The starting design is a nanobody of 124 residues, modelled against the flagellar biosynthesis repressor FlbT from an unclassified Tardiphaga. All structures and effects on binding described here are computer predictions, not laboratory measurements.

Target sequence: MPLKMTLEPQEWFMVGDTKVVNIWNEKAKLRIDGAAPILRQAHTMSEQDTDTPAKRVYLAVQLLYLGMTSNPEKYFILVESLLKENPAAGDTVRKANEQVAAGSYYGALREYRKIIEPRTALDIGG

Starting nanobody: QVQLVESGGGLVQPGGSLRLSCAASGFIFDNYKMAWFRQAPGKEREGVSWLNLDGDRATYVDSVKDRFTISRHNANNTVYLQMNMLKPEDTAIYYCAAINVFESPDDPDGSDYWGQGTQVTVSS

The predicted pose of the binder on its target:
């Protein structure tokens, strides 16, 4: 199924390990066909921003999702650190680990975003 | 305090070899794509080689293919450039770089990290 997106000037997204940037001074409307992993700029984690264990875990999953690494060893090490500091993350980690084991990394990103984003008083009630 | 420190440059005859090293500190080395760039006098800096996080997928500019090999040892926070069959046109300052693709080009806090460079001179 094709993905449609709109990029503001200088906004970017990842297609696998490749960055696509709108270098124009107007909005760009794109249609993306294919199965490559896609991650918008707003949902990316930069190394410099990983000031919590959950963010460090998120980045590890992000690198796996985008195919920038195929080695999940660091993910599991960082998850141990997350659970030691935040035992309440246990259910989130369990669900995310099932997805990582299945190679379904986007689902794992969504699980960890739940504990990263709510800290700003954002209510994701359904 | 990010540091990238290149070493291994020097003077070598045409056809010779050099191995450059770049020692990294102050950031999580394994989360960065690593690269070598070079700048000859009076020319723009150009990319030479790029290596993914795992060290198993490398890209090279055409002029150095089959002569240069990039590698990394993540346990030691070091990236290497083995340069064989060197030519006078390889003469340049060689820079090690750590590439952060998840930062905006406009973000002053999200720049790539660069070393100070090491001189390679290929001359008879």
């Amino acid at each position: 199924m094709p993905l449609k997106m709109t990029l503001e000037p200088q906004e970017w997204f990842m297609v696998g390990d490749t960055k696509v940037v709108n270098i124009w001074n107007e909005k760009a409307k794109l249609r993306i066909d294919g199965a490559a992993p896609i991650l918008r700029q707003a949902h990316t984690m930069s190394e410099q921003d990983t000031d919590t264990p959950a963010k460090r875990v998120y980045l590890a999953v992000q690198l796996l999702y985008l195919g920038m690494t195929s080695n999940p060893e660091k993910y599991f090490i960082l998850v141990e650190s997350l659970l030691k500091e935040n035992p309440a993350a246990g259910d989130t980690v369990r669900k995310a680990n099932e997805q990582v084991a299945a190679g379904s990394y986007y689902g794992a990103l969504r699980e960890y975003r739940k504990i990263i984003e709510p800290r700003t008083a954002l209510d994701i009630g359904g | 305090q990010v540091q990238l420190v290149e070493s291994g440059g020097g003077l070598v005859q045409p056809g010779g070899s050099l191995r450059l090293s770049c020692a990294a500190s102050g950031f999580i080395f394994d989360n960065y794509k690593m690269a070598w760039f070079r700048q000859a006098p009076g020319k723009e800096r150009e990319g030479v080689s790029w290596l993914n996080l795992d060290g198993d997928r490398a890209t090279y500019v055409d002029s150095v293919k089959d002569r240069f090999t990039i590698s990394r040892h993540n346990a030691n926070n070091t990236v290497y450039l083995q340069m064989n069959m060197l030519k006078p046109e390889d003469t340049a300052i060689y820079y090690c770089a750590a590439i952060n693709v998840f930062e905006s080009p406009d973000d002053p806090d999200g720049s790539d990290y660069w070393g100070q460079g090491t001189q390679v001179t290929v001359s008879s």

Residues are numbered sequentially along each chain, without an antibody numbering scheme. All three binding loops reach the target. CDR1 lies against target E47, L63 and K74, while CDR2 meets the loop carrying target M68, T69 and S70. From CDR3, F102 settles into a largely nonpolar pocket. Each round mutates the template, the best design so far, and is compared with it.

## Round 1

Q: Binder F102 contacts target W12, M14, T44, S46, L59, Q62, L63, L66 and M68. What does F102N do?

A: It is predicted to weaken binding, and the template stays. The variant cannot be placed reliably on the target. A small, polar amide probably leaves much of the pocket unfilled.

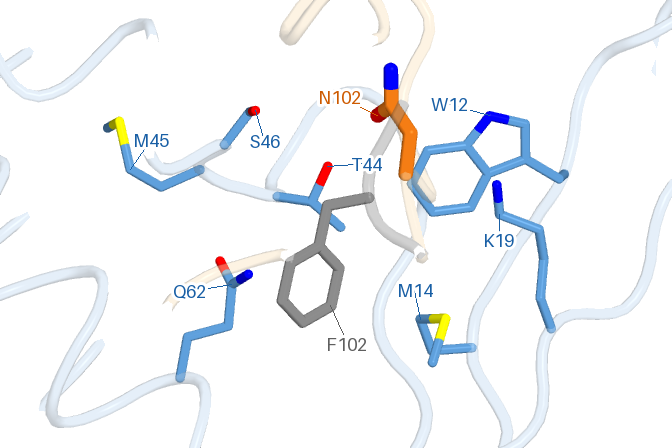
F102N laid onto the template's pose near target W12, M14 and Q62, with the old side chain gray, the new one orange and target residues blue. Each close-up shows one of several predicted models, with close polar atoms joined by dashes; the text follows the consensus of the predictions, so the two can differ.

## Round 2

Q: In CDR2, binder L53 rests against target L63 and M68. How does L53V fare?

A: Predicted affinity falls, so leucine is kept. No dependable binding geometry emerges. Valine is also nonpolar, but it is shorter and may not reach this patch.

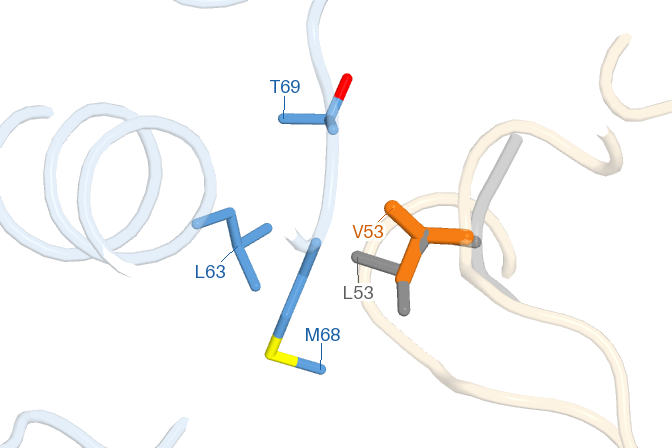
L53V beside target L63, M68 and T69.

## Round 3

Q: Binder R57, also in CDR2, forms a salt bridge with target D17. What follows from R57L?

A: The mutation is predicted to be very harmful and is dropped. The nanobody's position becomes uncertain. Leucine cannot pair with a carboxylate, so losing the charge is a plausible cause.

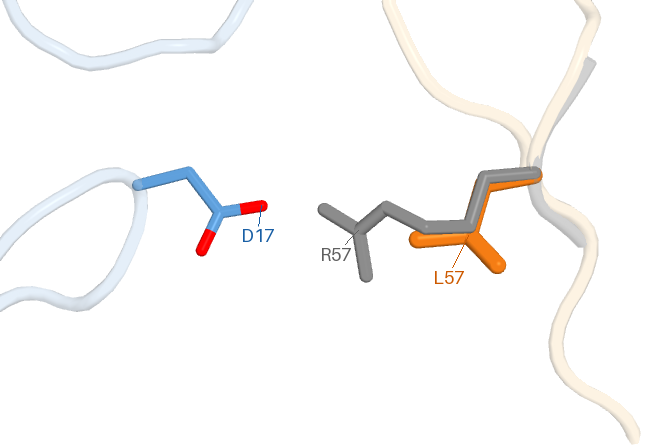
R57L laid onto the template's pose, with target D17.

## Round 4

Q: What happens when F102L puts leucine in the pocket around target W12, M14 and L59?

A: It is predicted to destabilize the complex greatly, and F102 remains. There is no trustworthy pose to inspect. Nonpolar character alone seems insufficient, perhaps because a branched side chain cannot reproduce a flat ring.

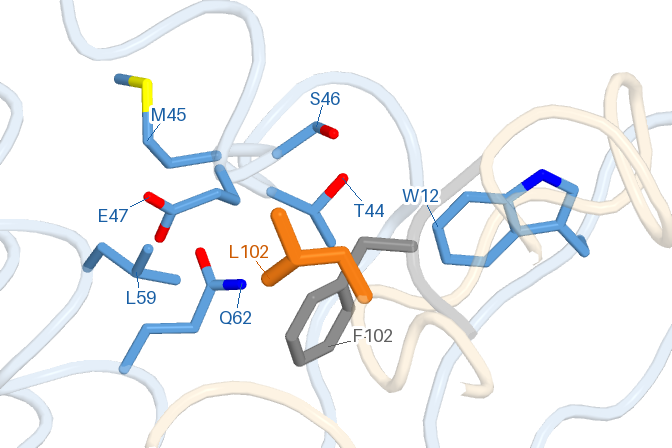
F102L laid onto the template's pose near target W12, L59 and Q62.

## Round 5

Q: F102Y adds a hydroxyl to the ring that touches target Q62, L66 and M68. What is the effect?

A: Predicted affinity falls sharply, leaving the template unchanged. The binding mode is unresolved. The pocket may lack either room or a hydrogen-bond partner for the extra oxygen.

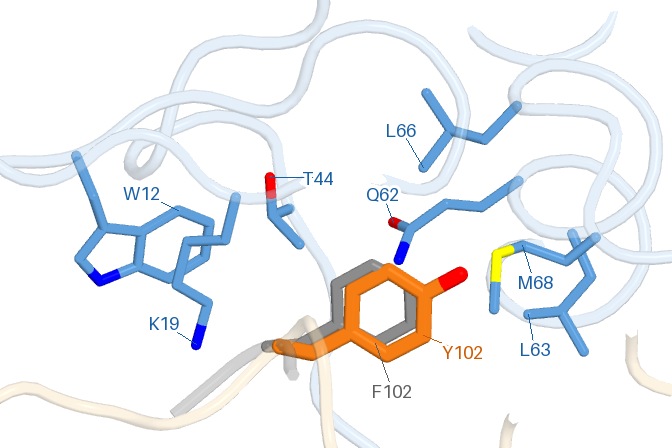
F102Y among target W12, Q62, L63, L66 and M68.

## Round 6

Q: How does L53D change the picture, with aspartate replacing the leucine against target L63 and M68?

A: It is predicted to weaken binding severely and is discarded. No reliable placement is found. Aspartate is short, like valine, and also brings charge to a greasy surface, which could explain the larger loss.

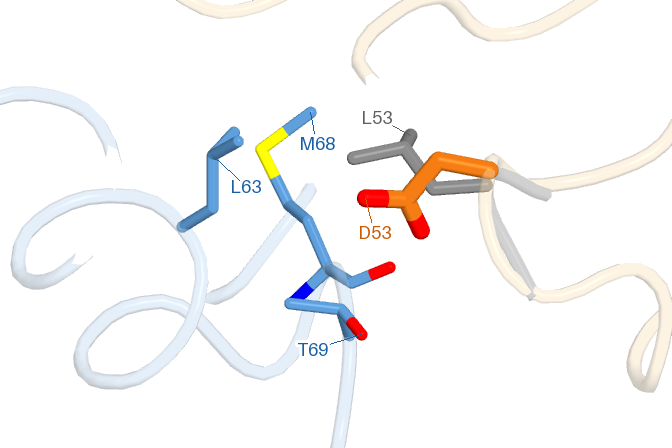
L53D laid onto the template's pose beside target L63, M68 and T69.

## Round 7

Q: F102M offers a flexible, nonpolar chain to the pocket lined by target W12, M14 and L66. How does it do?

A: This is predicted to be very harmful, so the template holds. The complex again lacks a dependable geometry. The substitutions so far suggest a need for phenylalanine's particular shape, though they do not explain why asparagine costs less than the others.

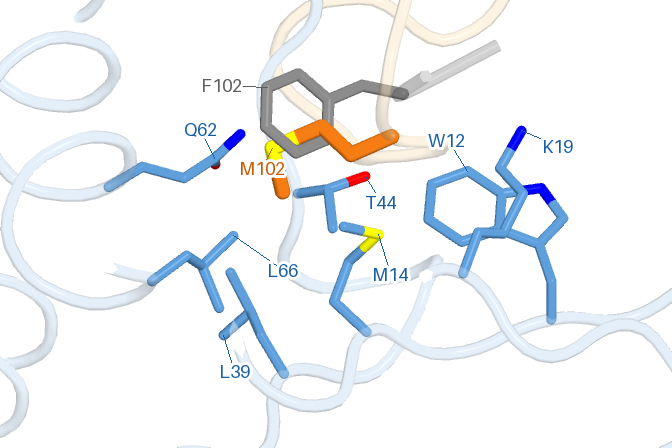
F102M laid onto the template's pose near target W12, M14, Q62 and L66.

## Round 8

Q: Binder I28 touches target E47, binder D54 hydrogen-bonds to target T69 and S70, and binder S104 grazes target W12. What do I28T, D54F and S104A do together?

A: Predicted affinity drops steeply, and none is retained. The pose is uncertain. Phenylalanine cannot make aspartate's side-chain hydrogen bonds, which is one possible cause, but the three effects cannot be separated.

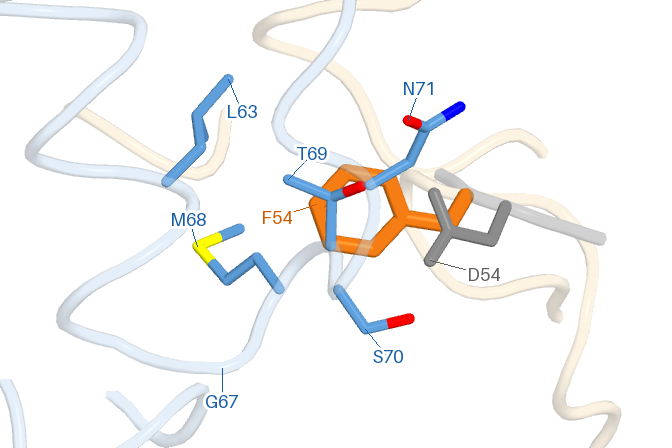
D54F laid onto the template's pose beside target M68, T69, S70 and N71.

## Round 9

Q: Binder I28 meets target E47, binder L53 meets target L63 and M68, and binder D54 bonds to target T69 and S70. What comes of I28K, L53P and D54H?

A: The set is predicted to destabilize the complex and is left behind. Its docking is unclear. Proline may distort CDR2 and histidine may suit the target loop poorly, but no single mutation can be blamed.

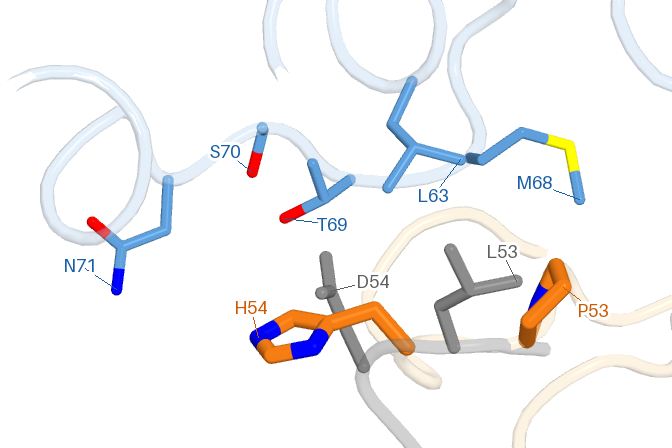
D54H and L53P near target L63, M68, T69 and S70.

## Round 10

Q: In CDR1, binder Y32 lies against target E47. What does Y32D bring?

A: It is predicted to be harmful, and tyrosine stays. The variant has no well-defined position. Removing the ring and placing a negative charge near a glutamate are both likely to be unfavorable.

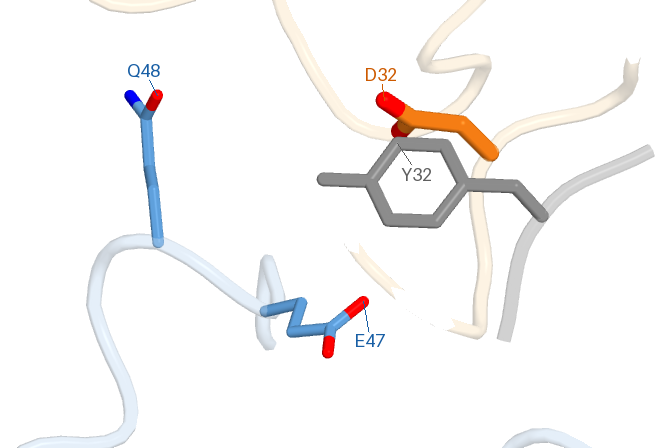
Y32D with target E47 and Q48.

## Round 11

Q: Binder D112, in CDR3, makes no consistent contact with the target. What is the result of D112M?

A: The mutation is predicted to be helpful, and this variant becomes the template. M112 makes no consistent contact either. Elsewhere, the backbone of binder I28 gains a hydrogen bond to target E47. Binder N100 loses its bond to target S46, and binder V101 and F102 lose touch with target M68 and W12, respectively. These changes do not explain the gain, which may be indirect.

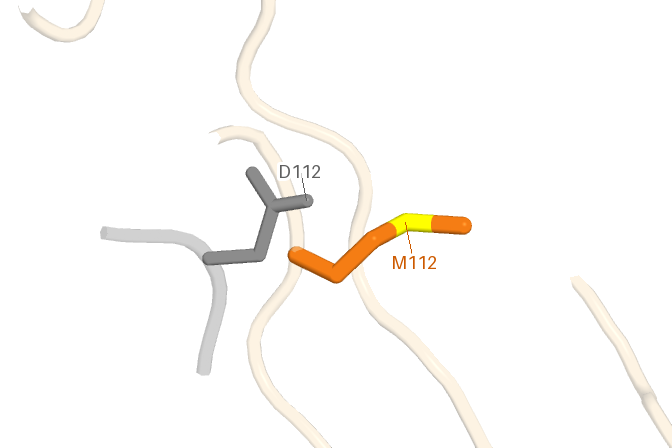
D112M, with no target residue close enough to be drawn.

## Round 12

Q: In this template, binder F27 brushes target E47, F102 occupies its pocket, and binder E103 hydrogen-bonds to target S46 and Q48. How do F27A, F102I and E103N fare?

A: Together they are predicted to weaken binding greatly, so the D112M template is kept. No reliable complex emerges. The result fits the earlier sensitivity of position 102, although the other two mutations may contribute.

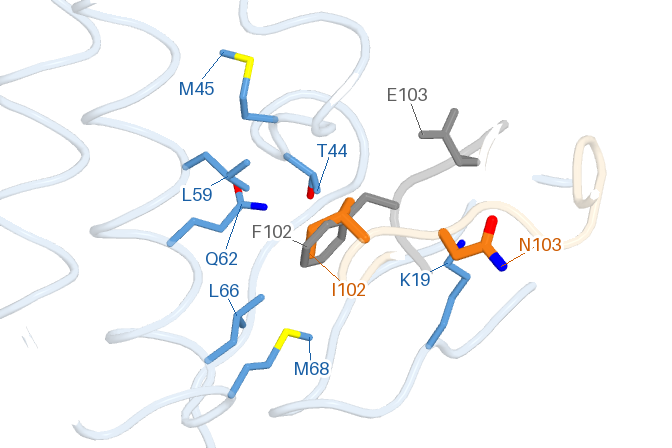
F102I and E103N near target K19, T44, L59, Q62 and M68.

## Round 13

Q: Binder N31, in CDR1, touches target L63 and hydrogen-bonds to target K74. What does N31W do?

A: Predicted affinity rises sharply, and W31 joins M112 in the template. The indole spreads across target E47, R56, L59, A60, L63, K74 and L78. It probably covers a nonpolar helical surface that asparagine was too small to use, outweighing the lost hydrogen bond.

Other contacts return: binder R57 with target D17, binder N100 with target S46, and binder F102 with target W12. The backbone bond from binder I28 to target E47 disappears.

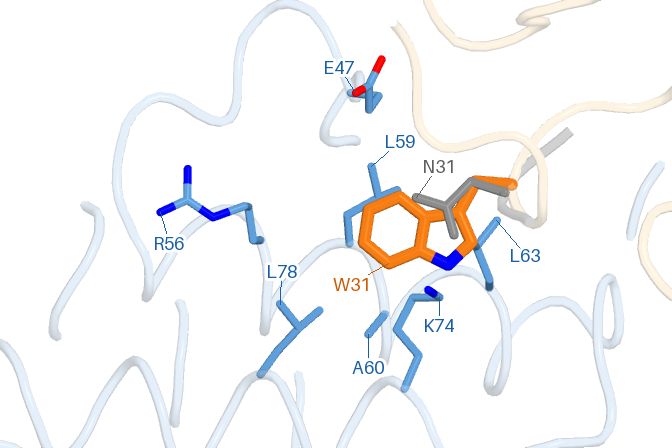
N31W among target E47, R56, L59, A60, L63, K74 and L78.

## Round 14

Q: Binder I28 now touches target E47 and K74, binder D54 bonds to target T69 and S70, and binder P105 skims target Q41. What follows from I28L, D54E and P105L?

A: The combination is predicted to be very harmful and is not carried forward. L28 retains only target E47, and L105 has no lasting contact. E54 still bonds to target T69 and the S70 backbone, but loses the S70 side chain. Binder W31 also parts from target E47, and binder F102 from target W12. Glutamate may be too long for this loop, though its share of the loss is unknown.

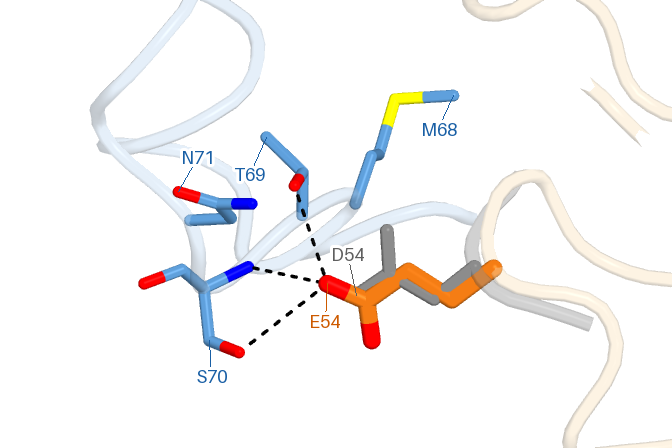
D54E beside target M68, T69, S70 and N71.

## Round 15

Q: Binder W31 covers the helical surface, L53 rests on target L63 and M68, and F102 fills the pocket. What happens with W31F, L53P and F102Y?

A: They are predicted to destabilize the complex strongly, and the template stands. F31 no longer reaches target R56 or K74, P53 loses target L63, and Y102 loses target Q62, L63 and M68. Binder I28 gains contacts with target E47 and R56, and binder R57 bonds to the target G67 backbone. Poorer packing at the mutated sites probably outweighs these additions, and F102Y was already costly alone.

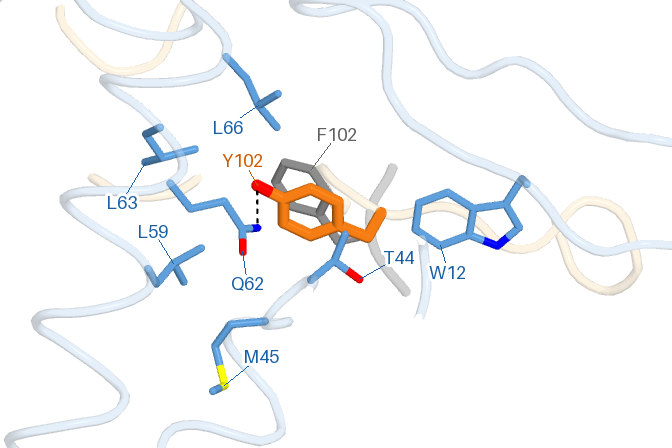
F102Y near target W12, L59, Q62, L63 and L66.

## Round 16

Q: Binder I28 sits against target E47 and K74. How does I28L fare by itself?

A: It is predicted to weaken binding, so it is set aside. Leucine keeps target E47 but loses K74, while binder P105 picks up target V21. The altered branching may fit less well. This loss is smaller than in round 14, suggesting that D54E, P105L or both added to that one.

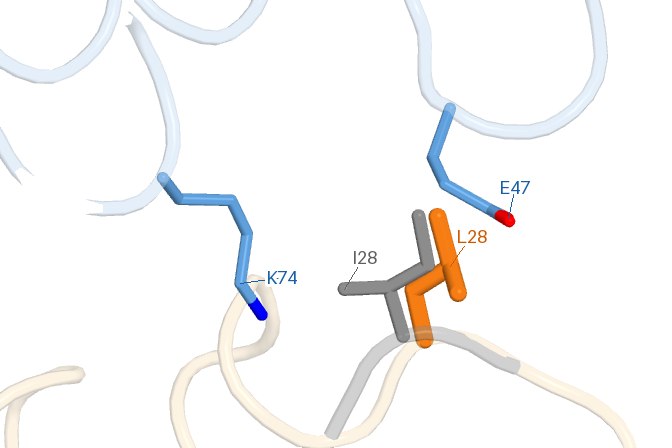
I28L with target E47 and K74.

## Round 17

Q: Binder D54 hydrogen-bonds to target T69 and to the side chain and backbone of target S70. What is the effect of D54Y alone?

A: Predicted affinity falls steeply, and aspartate stays. The nanobody cannot be positioned with confidence. A compact carboxylate seems to suit this loop better than a bulky ring, consistent with the losses in every combination that changed D54.

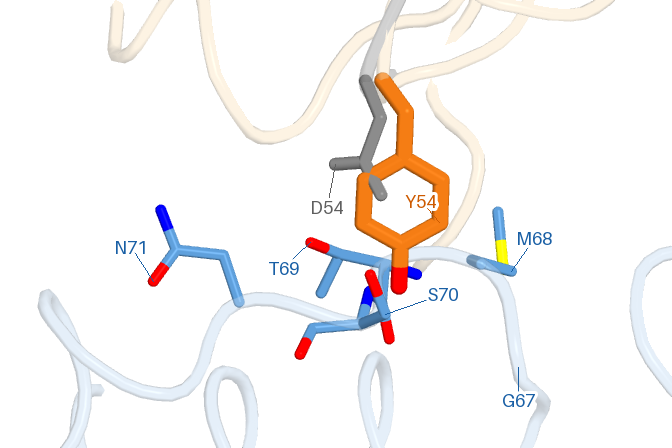
D54Y laid onto the template's pose near target M68, T69, S70 and N71.

## Round 18

Q: Binder I28 contacts target E47 and K74, binder D30 forms a salt bridge with target K74, and binder N100 hydrogen-bonds to target S46. What do I28Y, D30E and N100G do?

A: The trio is predicted to strengthen binding, and all three enter the template. The nanobody shifts on the target. Y28 lies against target R56, E30 preserves the K74 salt bridge, and G100 only grazes target E47.

Binder W31 gains target T50 but leaves A60 and K74. Binder V101 gains target L63 and a backbone hydrogen bond to target E47, while binder Y32 loses a hydrogen bond to that glutamate. A ring against arginine and a more flexible CDR3 could both help, but no mutation can be credited individually.

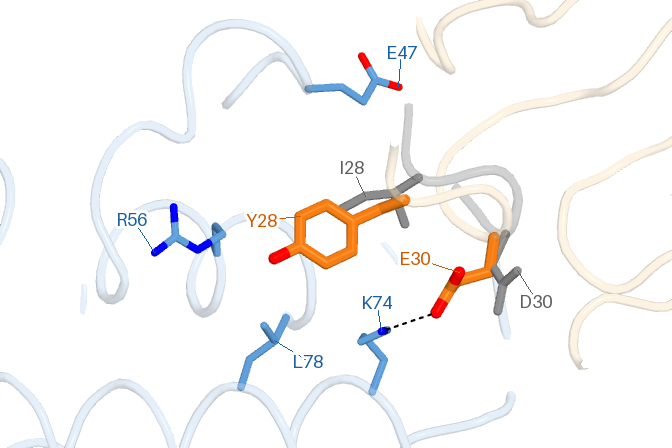
I28Y and D30E near target E47, R56, K74 and L78.

## The resulting design

The best design overall comes from round 18 and carries I28Y, D30E, N31W, N100G and D112M. Its interface is modelled with confidence, and it is predicted to bind much more strongly than the start.

Final nanobody: QVQLVESGGGLVQPGGSLRLSCAASGFYFEWYKMAWFRQAPGKEREGVSWLNLDGDRATYVDSVKDRFTISRHNANNTVYLQMNMLKPEDTAIYYCAAIGVFESPDDPDGSMYWGQGTQVTVSS

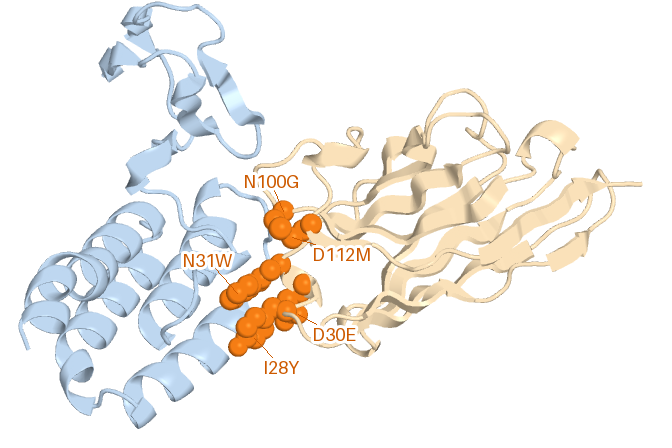
The whole final complex, with the target pale blue, the binder pale orange and side chains that differ from the start as orange spheres.

## What the target wants

The predictions favor two aromatic anchors on the binder. Phenylalanine at 102 fills the pocket formed by target W12, M14, T44, Q62, L66 and M68. Tryptophan at 31, the largest single gain, covers the surface around target L59, L63 and L78.

Around these, they favor leucine at binder position 53 against target L63 and M68, aspartate at 54 for target T69 and S70, and tyrosine at 32 beside target E47. An acidic residue at 30 pairs with target K74, and binder V101 adds nonpolar contact. Arginine at 57 is worth keeping, although its salt bridge to target D17 is not present in every template. Binder Y28, E30 and G100 are supported only as a group, and M112 is favored without an evident direct contact.

The predictions argue against replacing binder F102, even with close relatives, and against shortening or charging L53. They also disfavor a bulky ring at 54, aspartate at 32, and leucine at 28 or 57.